Q: The target is a DinB superfamily protein from Fodinibius.

Target sequence: MNTDSLPQDLRFLYERSLNQLIENLRAIPNDLLWTAPEGVTNSCGVLTQHMIGNLNHYIGHGMGDTGYRRDRSREFSTTGITKEELVQATEDLKDTLGELFREMDGEELAEEFPLELPYRETKRGTLIHLYGHLTYHLGQLNYLHRMLRAQANRAG

Starting minibinder: SREIFQAWQAQVKAKVKAGFTDEQLENVYEAFEKELKKRGFSDKEIKIMVKFLREYAEGVKRGNDEPF

Predicted complex (target, then binder):
Amino acid sequence: MNTDSLPQDLRFLYERSLNQLIENLRAIPNDLLWTAPEGVTNSCGVLTQHMIGNLNHYIGHGMGDTGYRRDRSREFSTTGITKEELVQATEDLKDTLGELFREMDGEELAEEFPLELPYRETKRGTLIHLYGHLTYHLGQLNYLHRMLRAQANRAG
Amino acid sequence: SREIFQAWQAQVKAKVKAGFTDEQLENVYEAFEKELKKRGFSDKEIKIMVKFLREYAEGVKRGNDEPF
Repeated sequence: MNTDSLPQDLRFLYERSLNQLIENLRAIPNDLLWTAPEGVTNSCGVLTQHMIGNLNHYIGHGMGDTGYRRDRSREFSTTGITKEELVQATEDLKDTLGELFREMDGEELAEEFPLELPYRETKRGTLIHLYGHLTYHLGQLNYLHRMLRAQANRAG
Repeated sequence: SREIFQAWQAQVKAKVKAGFTDEQLENVYEAFEKELKKRGFSDKEIKIMVKFLREYAEGVKRGNDEPF
């Protein structure tokens, strides 16, 4: 795949995965959204907050200058957010990323990423890493939801 | 710098999974700082790298092996 198409490939992949997140969120019963069973530290709600905060920070703020102010610790501690609010925040993130990728060209991807990282990295390398991070947590959320649903059905 | 950071991530992951306390992990971060100084990293670079290593350790405690 050549670099001329990469911004549009990223747009497609991020949009598809964020749509999958929305679909999963809508399918999770409200009483399971913030449930962390024994052996699991992060609920589906917490995983969602972390994915949204991560991408709003590194891509929205870092590349799109949105002014998003991340509070990483609150991603893991807040539980008062409704499912509808999480879905709306994910939709807003999807719109932010879609605009950014639509306007992006290949020369920008070779630039150094402007926010603090533990090592030097290009915007290209960072966007690829962040997509992996997104899908990693999306997989955790999907599996956790399925396990919680199965446990709830047995108990019922 | 990627290679050294990743090597220390692996050390931290193993130690968290082995049950190291927060105090014991502080000794690991101090060793990381000392190694980075020896290699010529600036104070600003060291502060950033240690911050990310601490966040990684917290992630591992939560079952998240994927960094930042």

A: All structures and outcomes here come from computation, and none from experiment.

Q: True or false: Arg62Ser in the binder weakens binding.

A: False; predicted binding barely shifts, so the start remains the working design. Arg62, in helix 3, lies against target Thr41, Asn42 and Phe76, while serine reaches only Thr41. The contacts don't explain why that loss is tolerated.

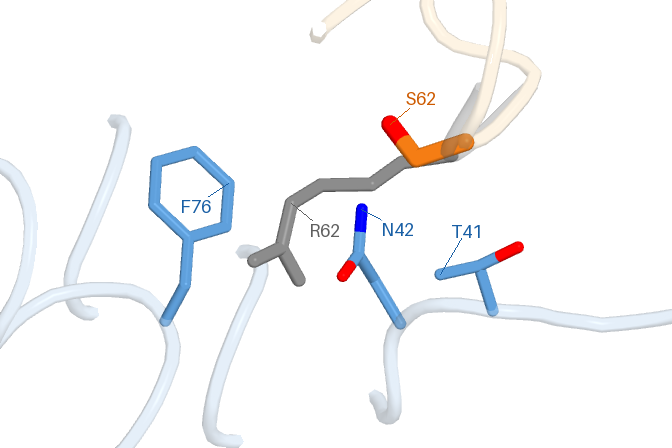
Arg62Ser, with the old side chain gray, the new one orange, and target Thr41, Asn42 and Phe76 blue. Dashes in these pictures mark polar contacts in a single prediction; the text goes by what most predictions agree on, which may be fewer bonds.

Q: After Phe52Met, does the binder bind more or less avidly?

A: Far less avidly, by prediction, so Phe52 stays. From helix 3, its ring rests on target Glu116, Leu117 and Pro118. With methionine the binder cannot be placed reliably, suggesting that this target loop needs a broad, rigid partner.

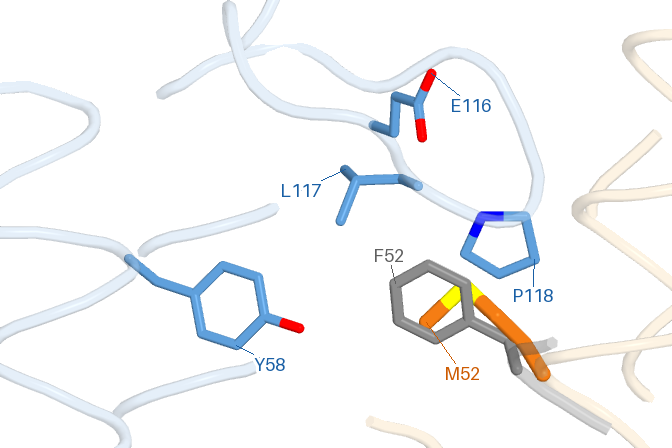
Phe52Met beside target Tyr58, Glu116, Leu117 and Pro118.

Q: Is Lys51Arg with Lys61Arg worth synthesizing for tighter binding?

A: Probably not; modelled binding looks unchanged, and both helix 3 lysines stay. Arg51 turns a glancing contact with target Glu116 into a salt bridge, while position 61 still only brushes target Thr41. Binder Glu58 also pairs with target Arg72. Such charge pairs may add little because water competes for them.

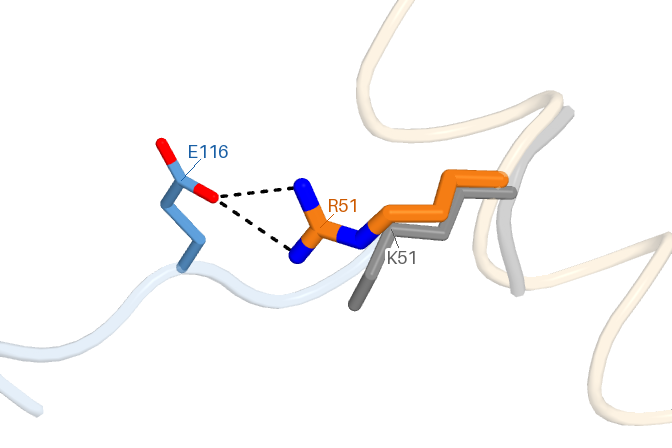
Lys51Arg beside target Glu116.

Q: Is Phe5Trp with Phe68Leu an upgrade?

A: Yes, a predicted upgrade, and the pair enters the working design. Trp5, in helix 1, offers a larger ring to the same target residues, Pro118 and Tyr119. At the tail's end, Leu68 keeps target Asn54, Tyr58 and Leu117, loses Pro118 and His129, and adds a backbone hydrogen bond to Arg70. Contacts shift elsewhere too, and this step cannot credit either substitution alone.

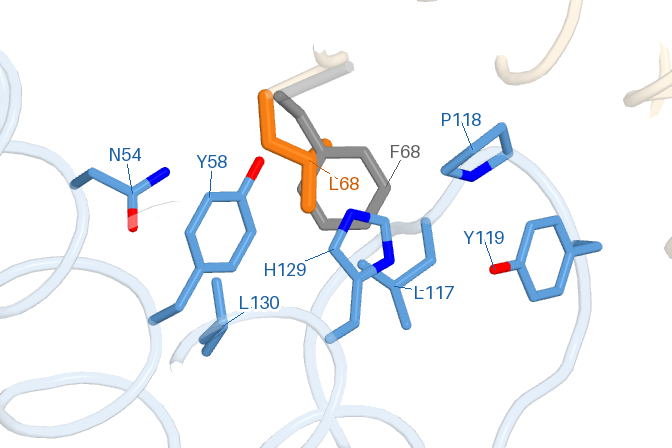
Phe68Leu among target Asn54, Tyr58, Leu117, Pro118 and His129.

Q: Is Arg62Ser with Asn64Tyr better, worse or the same as the working design?

A: Worse in the prediction, so neither is kept. Ser62 gives up target Asn42 and Phe76. Tyr64, in the tail, picks them up but abandons asparagine's hydrogen bond to target His137. The tail's backbone bonds to target Tyr136 and Gln140 also vanish, so the bulky ring may be displacing it.

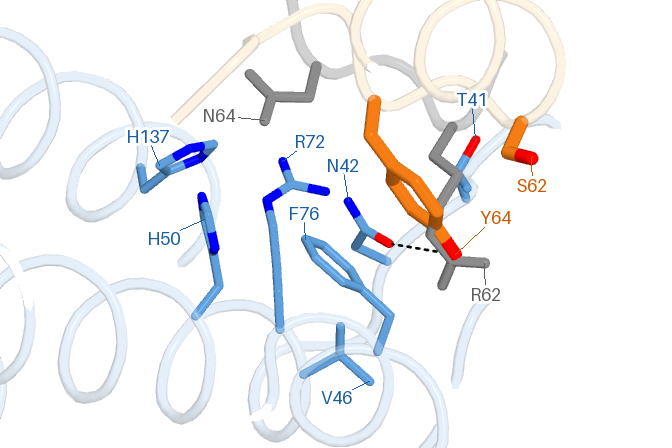
Asn64Tyr and Arg62Ser near target Thr41, Asn42, Phe76 and His137.

Q: True or false: Arg62Leu weakens binding.

A: True, computed binding weakens, and Arg62 stays. Leucine holds target Thr41 but loses Phe76 and the hydrogen bonds to Asn42. Arginine lacks those bonds in the starting design, which may be why serine is tolerated there.

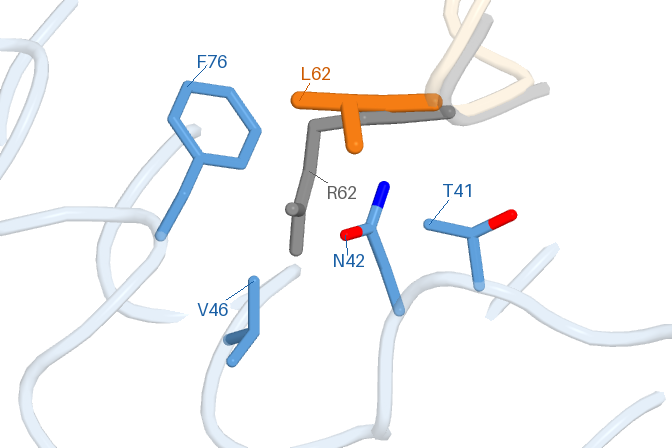
Arg62Leu near target Thr41, Asn42, Val46 and Phe76.

Q: After Arg2Ser, does the binder bind more or less avidly?

A: Less avidly, the prediction suggests, so Arg2 stays. Both side chains reach from helix 1 to target Tyr119, but serine cannot form the salt bridge to target Glu121, the likely cost. Binder Asn64 also loses its hydrogen bond to target His137.

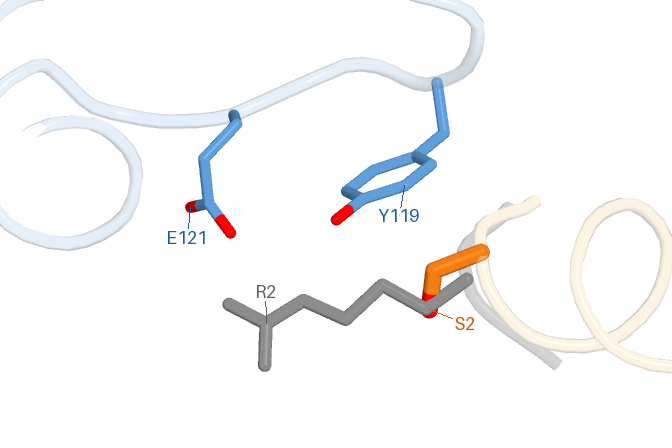
Arg2Ser beside target Tyr119 and Glu121.

Q: Is Glu45Leu with Gly63Ala worth synthesizing?

A: No, it is expected to bind far worse and is dropped. Glu45, in helix 3, only grazes target Arg120, whereas the backbone of Gly63 bonds to target Gln140. The variant has no dependable bound arrangement. The tail may need a bend that glycine allows, though neither substitution is isolated.

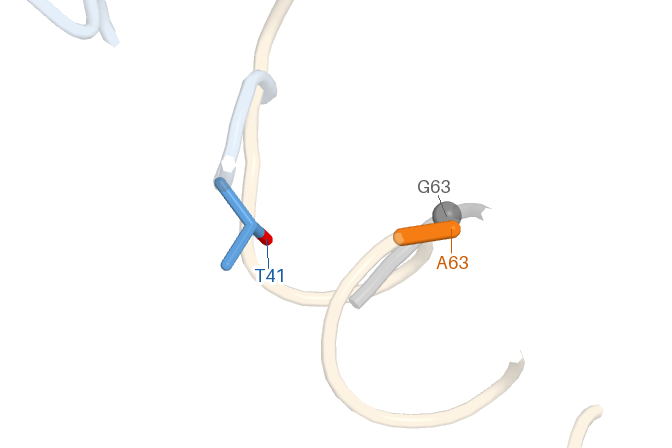
Gly63Ala near target Thr41, with the variant overlaid on the earlier design's pose.

Q: Is Glu45Pro with Lys51Arg an upgrade?

A: No, more of a predicted sidegrade, and it is not kept. Pro45 gives up a marginal contact with target Arg120, and Arg51 repeats the salt bridge that lysine now makes with target Glu116.

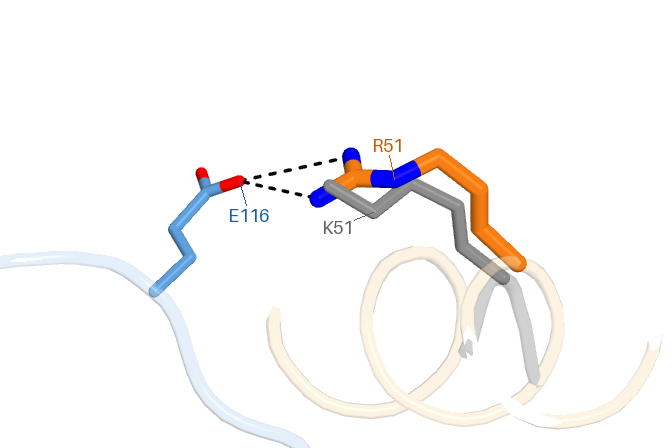
Lys51Arg next to target Glu116.

Q: Is Trp5Phe with Asp65Asn better, worse or the same?

A: Worse, as modelled, so both are discarded. Phe5 still meets target Pro118 and Tyr119, and Asn65 keeps the tail's backbone bond to target Tyr136, but binder Arg62 loosens its hold on target Asn42. The smaller ring or the lost charge could be responsible.

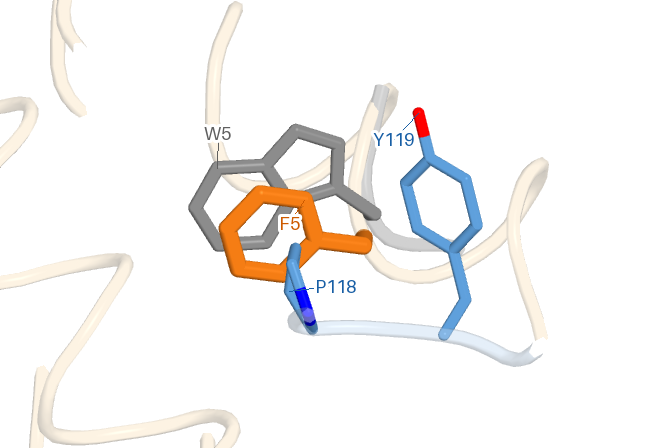
Trp5Phe beside target Pro118 and Tyr119.

Q: True or false: Glu55Pro weakens binding.

A: True, predicted binding weakens, and Glu55 stays. Either residue only skims target Arg72, but binder Arg62 loses target Asn42. Proline lacks the backbone hydrogen that a helix relies on, so it may distort helix 3.

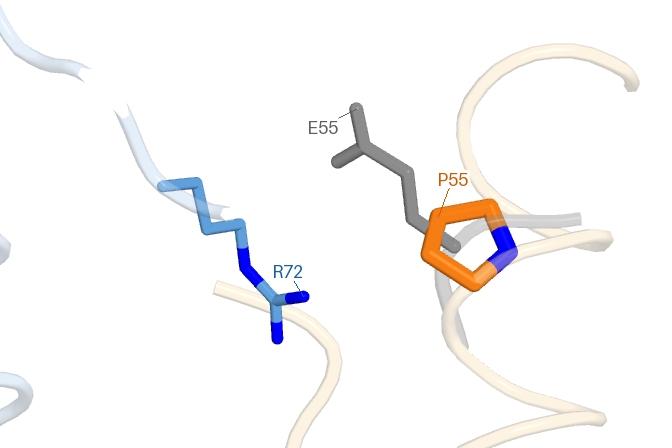
Glu55Pro beside target Arg72.

Q: After Phe52Asp with Asp65Phe, does the binder bind more or less avidly?

A: Far less avidly by computation, so neither is kept. No trustworthy complex emerges. Replacing the ring on target Leu117 and Pro118 with a negative charge near target Glu116 is a plausible cause, given Phe52Met. Position 65, whose backbone had bonded to target Tyr136, may contribute too.

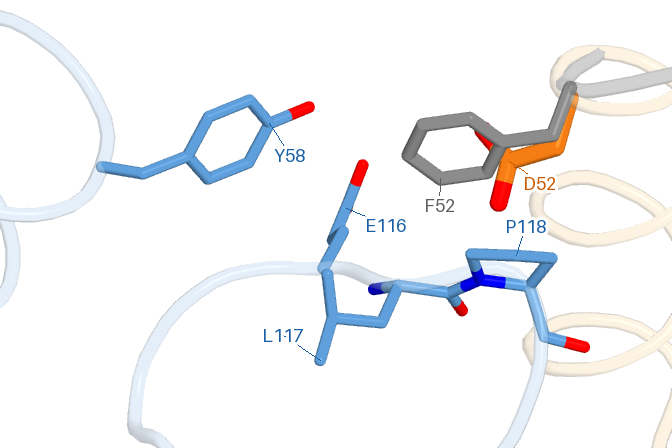
Phe52Asp near target Tyr58, Glu116, Leu117 and Pro118, with the variant overlaid on the earlier design's pose.

Q: Is Glu66Lys worth synthesizing?

A: No, it is predicted to bind worse and is set aside. In the tail, lysine keeps target Tyr136 and adds His133, but binder Arg62 loses its hydrogen bonds to target Asn42. A flexible, positive side chain may suit this patch of rings poorly.

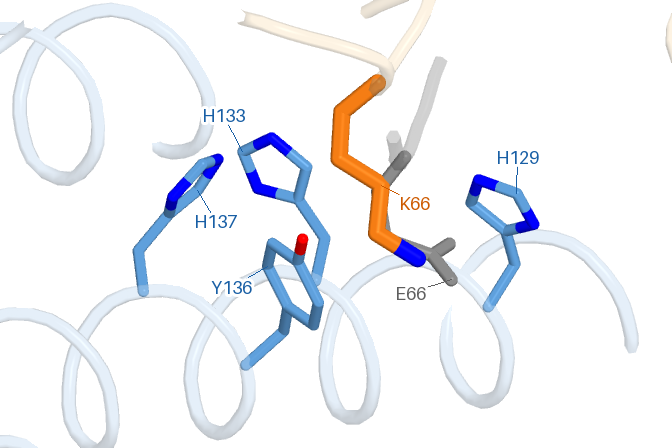
Glu66Lys among target His129, His133, Tyr136 and His137.

Q: Is Tyr29Phe with Glu66Tyr an upgrade?

A: Yes, a modelled upgrade, and both join the working design. Where glutamate meets only target Tyr136, Tyr66 lies along the target helix over His129, Gly132, His133 and Tyr136, and hydrogen-bonds to the His129 backbone. Binder Pro67 also regains a backbone bond to His129. Position 29, in helix 2, has no lasting target contact either way, so Tyr66 is the likelier contributor, though it is not isolated.

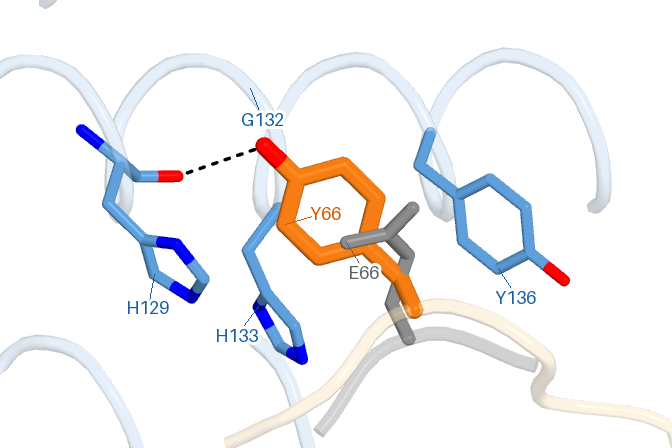
Glu66Tyr among target His129, Gly132, His133 and Tyr136.

Q: Is Leu68Phe better, worse or the same as the working design?

A: Better, by prediction, and it is kept. The restored ring retains target Asn54, Leu117 and His129 and adds Tyr58, Pro118 and Tyr119, apparently filling this largely nonpolar site more fully. That hints that Trp5 drives the earlier paired gain, although the surroundings now differ.

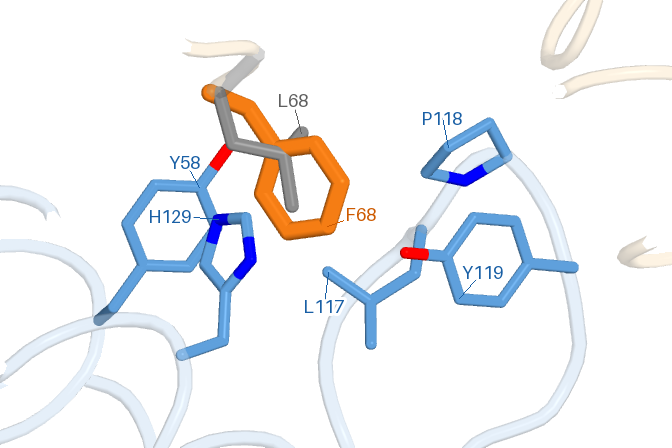
Leu68Phe among target Tyr58, Leu117, Pro118, Tyr119 and His129.

Q: True or false: Arg2Val weakens binding.

A: True, computed binding becomes far weaker, so Arg2 stays. Like serine, valine touches target Tyr119 but loses the salt bridge to Glu121, again pointing to charge. Binder Pro67 also loses its hydrogen bond to target His129.

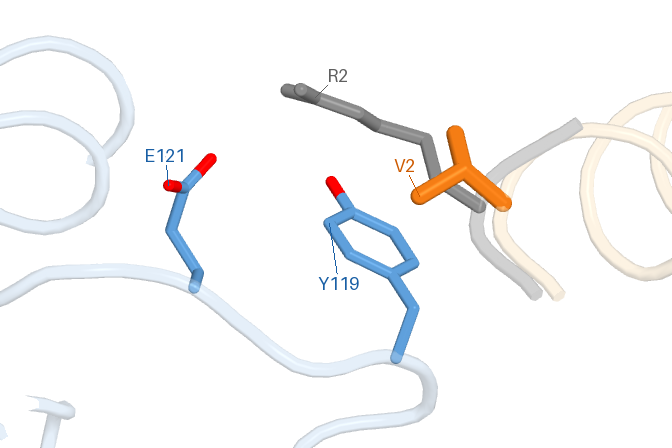
Arg2Val beside target Tyr119 and Glu121.

Q: Which design is best overall?

A: The one carrying Phe5Trp, Tyr29Phe and Glu66Tyr, with Phe68 restored. It is predicted to bind far better than the start, with a confidently modelled interface.

Final sequence: SREIWQAWQAQVKAKVKAGFTDEQLENVFEAFEKELKKRGFSDKEIKIMVKFLREYAEGVKRGNDYPF

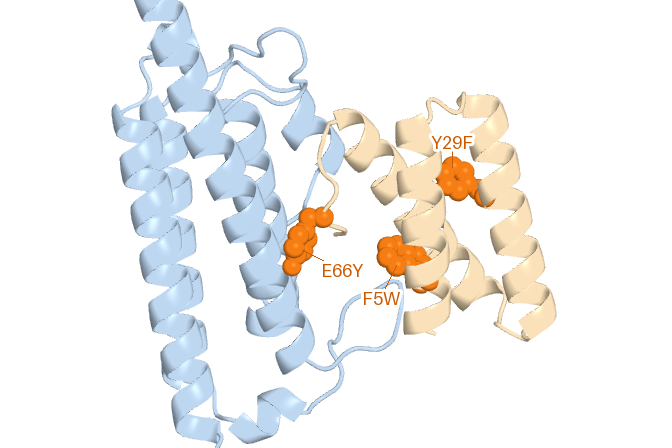
The final complex, with the target pale blue, the binder pale orange and side chains that differ from the start as orange spheres.

Q: What does this target want from a binder?

A: The predictions favor aromatic rings around the target loop from Glu116 to Tyr119, supplied by binder Phe52, Phe68 and probably Trp5, with the positive Arg2 pairing with target Glu121. Along the target helix from His129 to Gln140, they favor a tail that hydrogen-bonds through its backbone and, judging from paired substitutions, carries Gly63, Asn64 and an aromatic Tyr66. Beside target Asn42, they prefer the long, polar Arg62 to leucine.

They disfavor removing the ring at binder position 52 or the charge at 2, and placing proline at 55 or lysine at 66. Swapping lysine for arginine at 51 and 61 brings no predicted gain in the combinations tried.